The starting design was a 67-residue minibinder with two helices joined by a loop, set against a mostly helical patch on a 4Fe-4S dicluster domain-containing protein from Actinomycetota.

Target sequence: MSANGCSVMITLEFLKGFTKDKMCGKCLPCMLGTERMVDVLERITKGEGEEEDVVLLEEISSHIIDTARCKLGKDAAVFIKDSLSSYKGEYEEHIKEKHCAQKSCEDILNYWINPEKCTSCGACKVVCSEDAIVGDKMIPYLSDNKPYYIKSKKCTNCGKCLAVCEVDAIEIV

Starting binder sequence: GKKKRLERKLKYEIRMSIKQTIANIKIIKSVPKMDKKKKKRFKRLLKKNIKNHIREIKRIIREIKNA

Predicted starting complex, target first:
């Protein structure tokens, strides 16, 4: 269901599926290369990619194409190489801008609490394992309760706060 | 015949073994951010893979001698 989504995430999911379910395991360049490419693509989808990562992906895929003994491994590497060339702009977006316009890479997204909707219930702070959410619980009958907010530097984009907010105050920006 | 088929297979196996070994070395060396534990595992797998290539080549040579 993500065929029209982010090309970087689509490529990562394809490669994960290949290494788990379809790779024969008899060809070392395919085994080493695909495992390494998964690691690199995961970093890119988390906003941790660097420009040298695209070069590395191209080099590894070319090595697999040149040396793999099985068609499945060669076809998987061709798919990766085609993705890199056809969607170069999307890779640069994730690497240079740390942004996913298709909003498929949830680990790159930024969470924000809308202060106009927040009721200061504290549920989000309770579930935040990184202590990224700051605020005090609402005191009934006081009109000056302050909304909670998220320290973006501490946030790991896990989404637990979004799941528990009953007033839908948490937004992905 | 059979001997010529085996000789073509030997030539292919030698060529492919060399190509794969070079590619694997490049993959291992081209990953400065690879976890040290994973890099050590890859090097161990490469050594085992080379031994397997040699074993297969020796097996084919014996078949040619027996053909």
């Amino acid at each position: 269901m993500s065929a029209n989504g982010c090309s970087v995430m689509i490529t990562l999911e394809f490669l994960k599926g290949f290494t788990k379910d379809k790779m024969c395991g008899k060809c070392l360049p395919c085994m080493l290369g695909t495992e390494r490419m998964v690691d690199v693509l995961e970093r890119i989808t988390k906003g941790e990619g660097e420009e040298e990562d695209v070069v590395l992906l191209e080099e590894i895929s070319s090595h697999i194409i040149d040396t793999a003994r099985c068609k499945l491994g060669k076809d998987a590497a061709v798919f990766i190489k085609d993705s890199l060339s056809s969607y170069k702009g999307e890779y640069e977006e994730h690497i240079k801008e740390k942004h996913c316009a298709q909003k498929s890479c949830e680990d790159i997204l930024n969470y924000w609490i809308n202060p106009e909707k927040c009721t200061s219930c504290g549920a989000c702070k309770v579930v935040c394992s990184e202590d990224a959410i700051v605020g005090d619980k609402m005191i009934p009958y006081l009109s000056d309760n302050k909304p909670y907010y998220i320290k973006s530097k501490k946030c790991t984009n896990c989404g637990k706060c979004l799941a528990v907010c009953e007033v839908d105050a948490i937004e992905i920006v | 015949g059979k001997k010529k088929r085996l000789e073509r297979k030997l030539k292919y196996e030698i060529r492919m073994s060399i190509k794969q070994t070079i590619a694997n070395i490049k993959i291992i060396k081209s990953v400065p951010k690879m976890d040290k534990k994973k890099k050590k595992r890859f090097k161990r797998l490469l050594k085992k893979n080379i031994k397997n290539h040699i074993r297969e080549i020796k097996r084919i040579i014996r078949e040619i001698k027996n053909a």

The binder's first helix ran across the target's L28, P29, L32, G33, H63 and T67, with a salt bridge from binder E13 to target R69. The loop lay over the target's R36, while the second helix covered L28 and L32 and offered positive side chains to the acidic E35 and D39. All structures and outcomes described here were computed by a model, and none was tested in the laboratory.

## Round 1: position 24

Swapping N to Q at position 24 gave a design that scored far below the start. In the binder's first helix, N24 had nestled against the target's L28, P29 and L32; with Q24, no reliable bound arrangement emerged. Glutamine carries the same amide on a longer arm, which suggested that there was little room to spare.

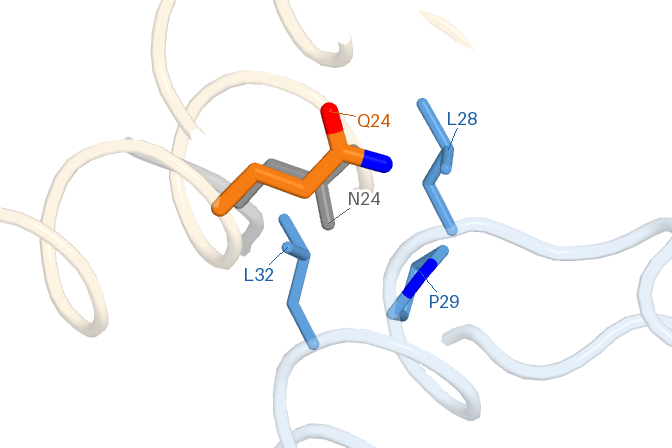
N to Q at position 24 beside target L28, P29 and L32, with the old side chain gray, the new one orange and the target's residues blue. Each close-up shows one of several predicted models, with close polar atoms joined by dashes; only those that persist from model to model count as bonds in the text.

## Round 2: position 27

With I to L at position 27, the binder underperformed the starting design in silico. I27, also in the first helix, had rested on the target's L32, G33 and H63, but the leucine variant could not be placed with confidence. These side chains are equal in size and branch at different points, so shape probably mattered here.

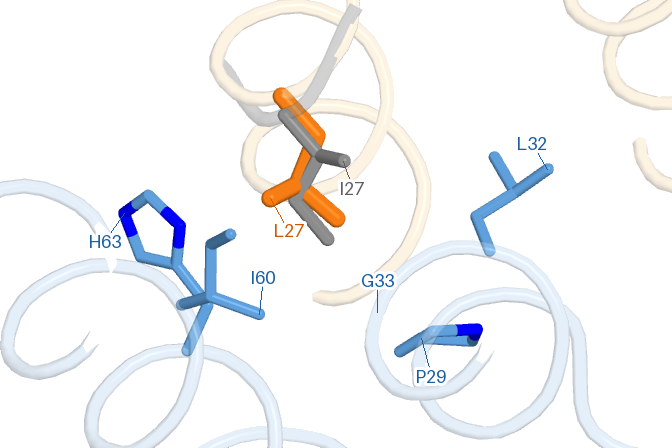
I to L at position 27, with target P29, L32, G33, I60 and H63.

## Round 3: positions 16 and 24

M to E at position 16, together with N to V at position 24, scored level with the start. Binder M16 had lain against target T67, whereas E16 only grazed R69. V24 kept the target's L28 and P29 but lost L32, as did the binder's I28. A compact nonpolar residue at 24 thus seemed tolerable, although the two swaps could have offset each other.

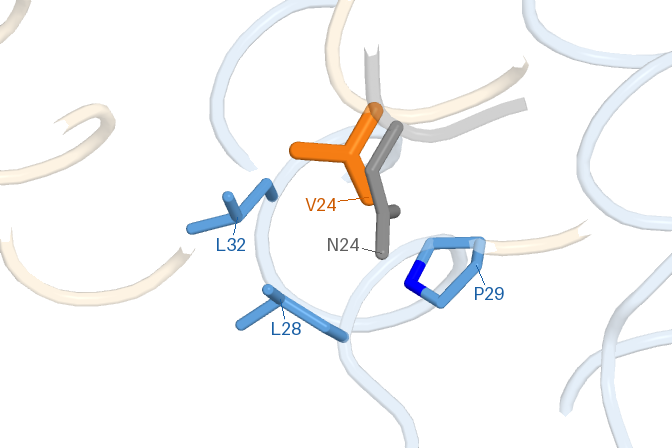
N to V at position 24, with target L28, P29 and L32.

## Round 4: position 24

N to W at position 24 underperformed the start by a wide margin in silico. The fit against target L28, P29 and L32 gave way to an uncertain placement. Tryptophan might suit the nonpolar character of these residues, but its bulk, like the length of glutamine, probably held the helix off the surface.

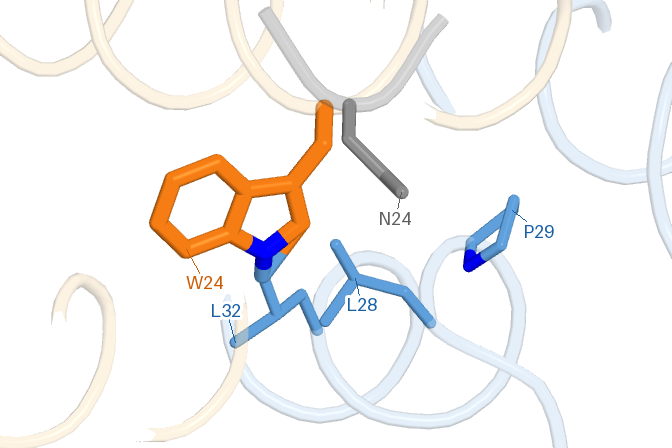
N to W at position 24, with target L28, P29 and L32.

## Round 5: positions 24 and 42

Combining N to S at position 24 with F to R at position 42 produced a design that scored above the start and became the current lead. The smaller S24 touched only target L28, while binder A23 and I27 both gained contact with P29, as though the helix had settled closer. In the second helix, F42 had leaned on target L32 and E35; R42 kept L32 and formed salt bridges with E35 and D39.

In the loop, binder M34 left target R36, and K33 lost both its pairing with target E50 and its unfavorable closeness to R43. Neither swap was tested alone, so the gain belonged to the pair.

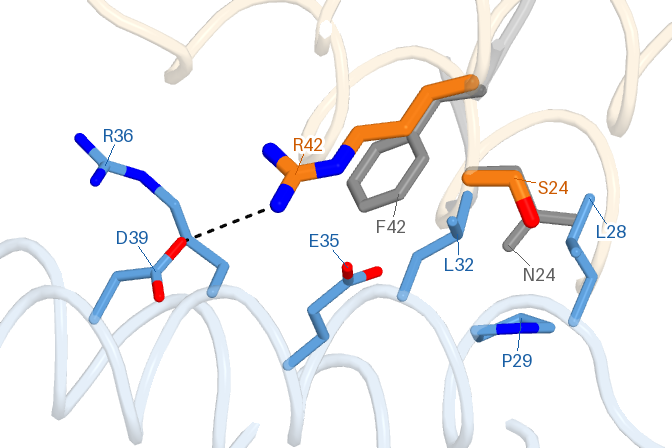
F to R at position 42 and N to S at position 24, with target L28, P29, L32, E35, R36 and D39.

## Round 6: position 30

S to T at position 30 outperformed the current lead in silico and was carried forward. At the end of the binder's first helix, S30 had made a backbone hydrogen bond to target R36. T30 kept it, added further hydrogen bonding to R36 and pressed against L56. Threonine retains serine's hydroxyl and adds a methyl group, a combination that plausibly suited a spot between a charged residue and a nonpolar one.

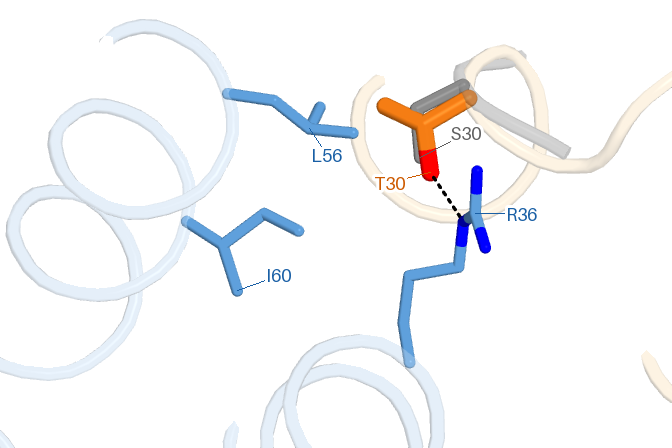
S to T at position 30, with target R36, L56 and I60.

## Round 7: position 42

After R to Q at position 42, the design scored above the current lead and replaced it. Binder R42 had by then been touching target L32 and pairing with E35. Q42 preserved the L32 contact and exchanged the salt bridge for a hydrogen bond. A neutral amide may have fitted better among the binder's many positive charges, though the contacts alone did not explain the gain.

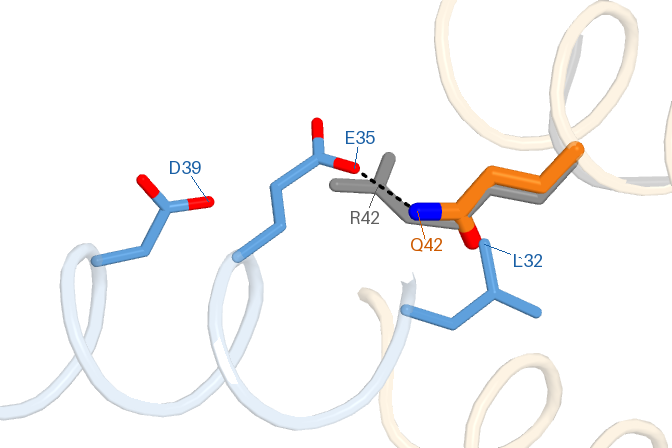
R to Q at position 42, with target L32, E35 and D39.

## Round 8: position 27

The swap of I to N at position 27 scored far below the current lead. Binder I27 had been enclosed by target P29, L32, G33, I60 and H63, and with asparagine the model found no convincing docking. Burying an amide costs it its hydrogen bonds to water, and this largely nonpolar hollow probably offered little in return.

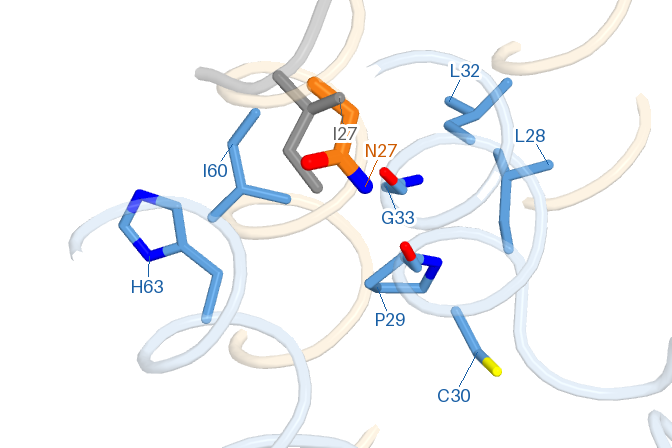
I to N at position 27, laid onto the earlier design's pose, with target L28, P29, C30, L32, G33, I60 and H63.

## Round 9: positions 35 and 59

D to M at position 35 and R to M at position 59 together scored on a par with the current lead, which was kept. Neither the loop position nor the one in the second helix touched the target consistently, before or after. Binder K38 gained a salt bridge to target E35, without evident benefit.

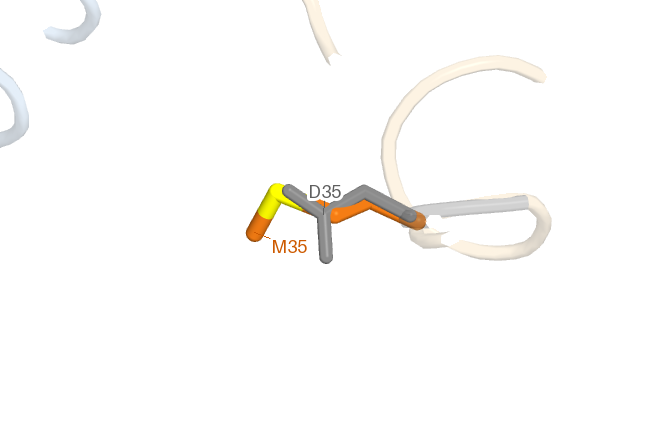
D to M at position 35, with no target residue near enough to be drawn.

## Round 10: position 52

N to K at position 52 neither outperformed nor underperformed the current lead in silico, and was not retained. N52, in the binder's second helix, had no lasting contact with the target, and K52 merely brushed the target's K26. So glancing an encounter between like charges apparently mattered little.

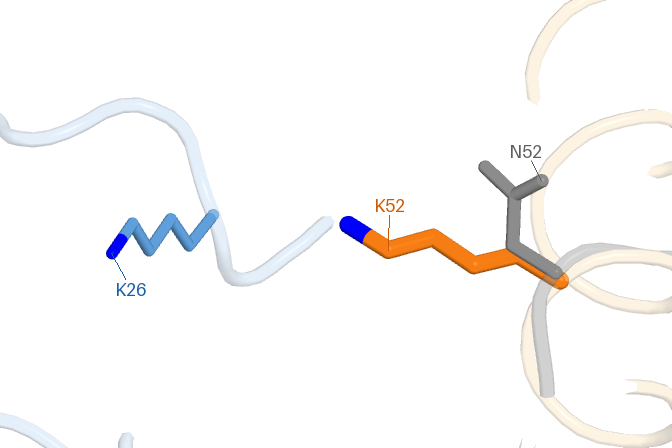
N to K at position 52, with the target's K26.

## Round 11: position 31

A variant with V to E at position 31 scored below the current lead. In the binder's loop, V31 had only skimmed target R36. E31 lay against that arginine and formed a salt bridge with it, but also came close to the negative D39. Repulsion may have outweighed the new pairing, or the loop may have depended on valine for its shape.

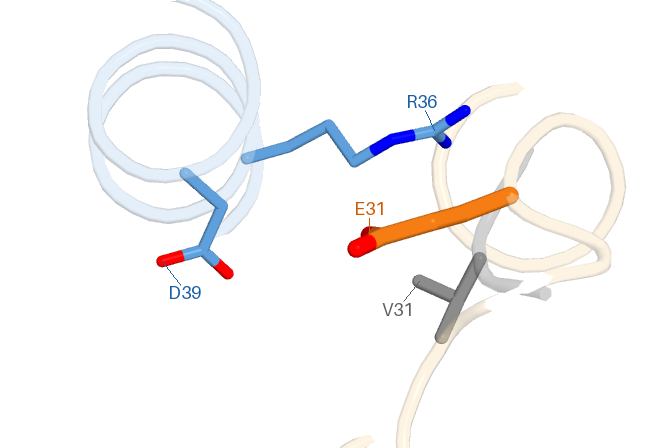
V to E at position 31, with target R36 and D39.

## Round 12: positions 42 and 59

Q to F at position 42, paired with R to M at position 59, heavily underperformed the current lead in silico. The ring lay against target L32, E35 and R36 but could not supply glutamine's hydrogen bond to E35, and M59 stayed clear of the target. Binder T30 lost its hydrogen bonds to R36 and its contact with L56. New contacts from binder V31 to R36 and from K38 to E35 did not make up the difference.

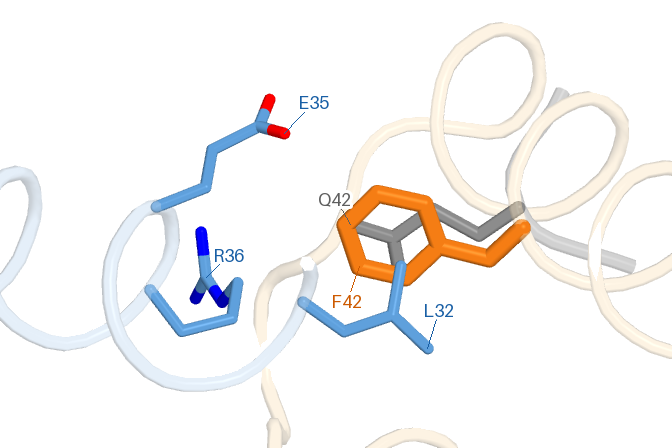
Q to F at position 42, with target L32, E35 and R36.

## Round 13: positions 42 and 52

When Q to F at position 42 came with N to M at position 52, the design scored far below the current lead. Position 52 remained out of steady contact. F42 again met target L32, E35 and R36 with no hydrogen bond to E35, and binder K38 again paired with E35. Binder T30 lost its side-chain hydrogen bond to R36, hinting that the ring disturbed that arginine.

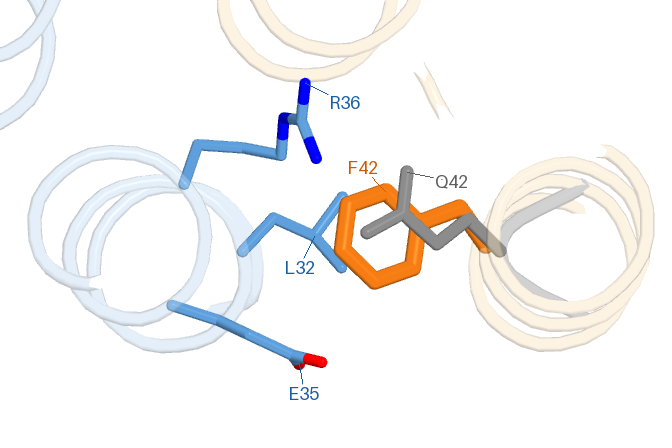
Q to F at position 42, with target L32, E35 and R36.

## Round 14: position 27

I to M at position 27 underperformed the current lead in silico. Methionine still reached target P29, L32 and G33 but missed I60 and H63, and the binder's K26 also slipped off H63. Taken with the leucine and asparagine variants, this suggested that the hollow required isoleucine's branched shape as well as its nonpolar surface.

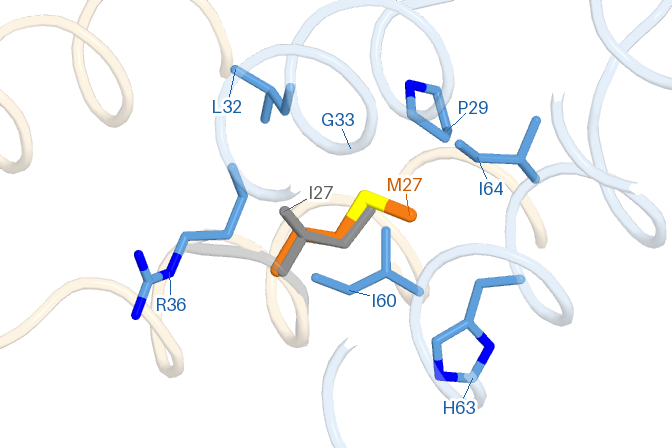
I to M at position 27, with target P29, L32, G33, R36, I60, H63 and I64.

## Round 15: position 41

Despite reversing a charge, R to D at position 41 scored about even with the current lead, which stayed in place. This second-helix position lost its salt bridge to target E35, and binder Q42 lost its hydrogen bond to the same residue. Binder K38 took up a salt bridge with E35 and may have compensated.

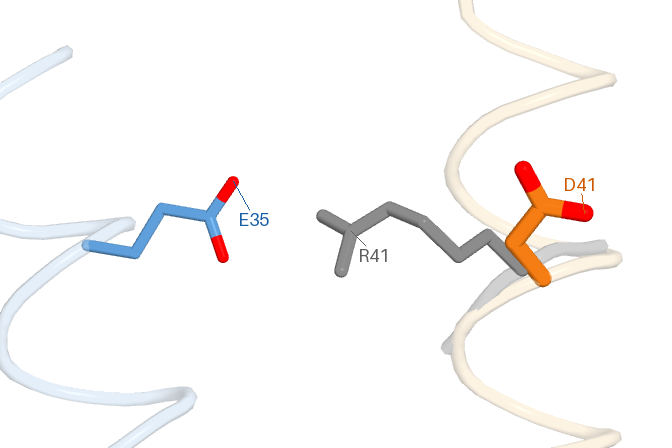
R to D at position 41, with target E35.

## Round 16: positions 13 and 26

E to T at position 13 with K to W at position 26 scored much like the current lead and was not adopted. In the binder's first helix, T13 gave up the salt bridge to target R69. W26 spread over target E59, I60 and H63, where lysine had touched only H63, but binder I27 lost H63. Gains and losses may have cancelled, or each may have been small.

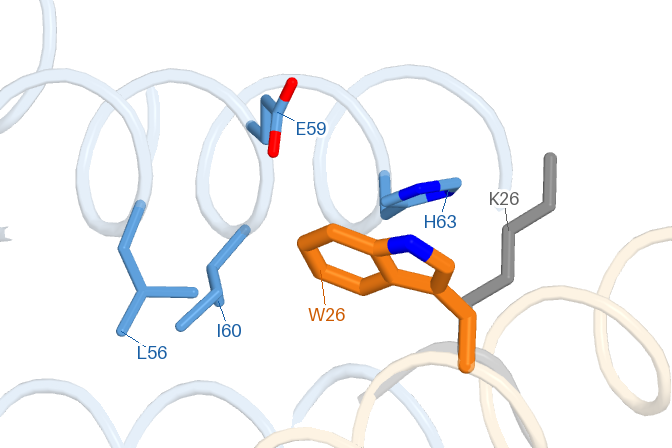
K to W at position 26, with target L56, E59, I60 and H63.

## Round 17: positions 4 and 42

K to R at position 4 plus Q to F at position 42 left the design scoring far below the current lead. Position 4 made no stable target contact in either form. F42 touched target L32 and E35 without the hydrogen bond, and binder T30 lost L56 and its side-chain bond to R36, while binder K33 and K38 gained salt bridges to E50 and E35. Phenylalanine was never restored alone, but its recurrence with different partners made it the likely source of these setbacks.

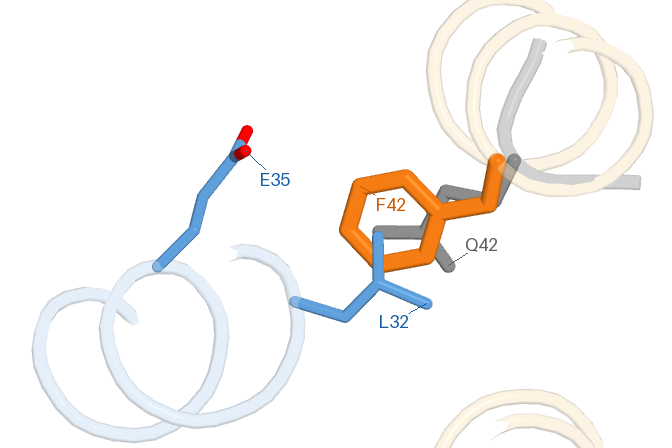
Q to F at position 42, with target L32 and E35.

## Round 18: position 31

Trimming V to A at position 31 scored below the current lead. Both residues made only faint contact with target R36, so the contacts did not account for the drop. Since glutamate had also fared poorly, valine may have helped shape the binder's loop beside T30.

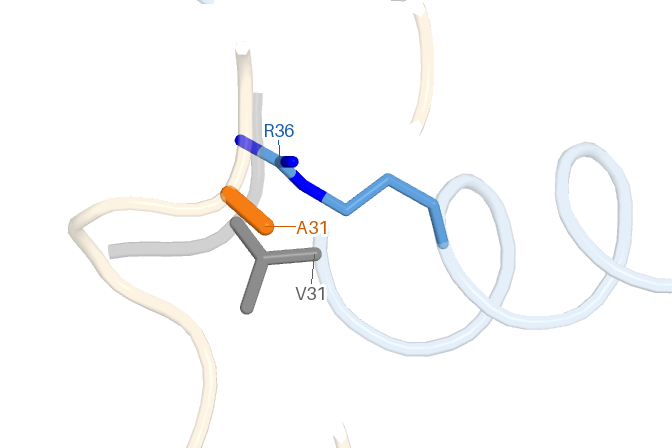
V to A at position 31, with target R36.

## Round 19: position 19

With K to S at position 19, the design roughly matched the current lead in silico and did not displace it. Binder K19 had reached from the first helix to hydrogen-bond with the backbone of target D66, whereas the short serine just grazed T67. That bond appeared dispensable, perhaps because water competes well at an interface's edge.

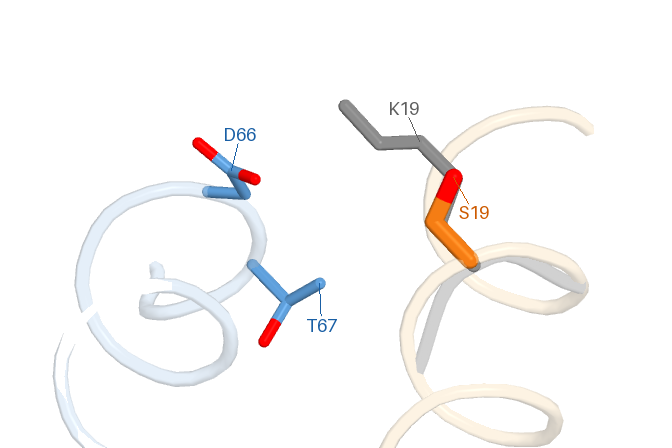
K to S at position 19, with target D66 and T67.

## What the predictions favor

The best design overall was the one from round 7, which scored far above the start and had a confidently predicted interface. It carried N to S at position 24, S to T at position 30 and F to Q at position 42.

Final binder sequence: GKKKRLERKLKYEIRMSIKQTIASIKIIKTVPKMDKKKKKRQKRLLKKNIKNHIREIKRIIREIKNA

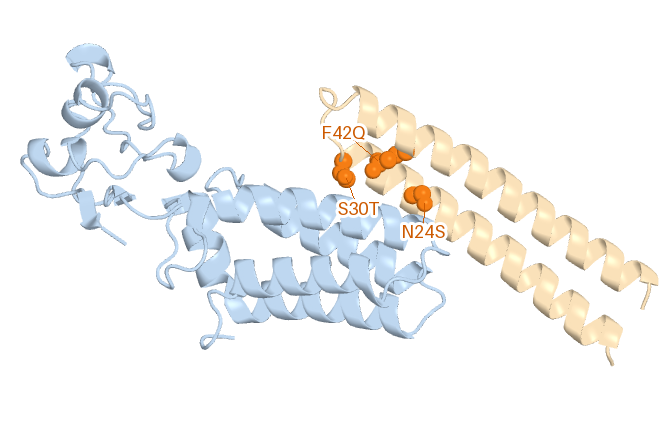
The whole final complex, with the target pale blue, the binder pale orange and the side chains that differ from the start as orange spheres.

The predictions favored a closely seated first helix, with isoleucine at binder position 27 filling the hollow among target P29, L32, G33, I60 and H63; leucine, methionine and especially asparagine did worse. Position 24, facing target L28, called for a compact residue such as serine, and not glutamine or tryptophan. Binder Q20, A23, I28, L46 and N49 also lined the interface but were never varied.

At the polar rim, the modelled interface preferred threonine at binder position 30, linking target R36 and L56, with valine beside it at 31. At position 42 it favored glutamine, able both to cover target L32 and to hydrogen-bond with E35, over arginine and, by inference, phenylalanine. Outlying polar contacts from binder positions 13, 19 and 41 looked replaceable. The changes to avoid were bulk at 24, a different shape or polarity at 27, alanine or glutamate at 31, and a phenylalanine ring at 42 that might unsettle the contact between binder T30 and target R36.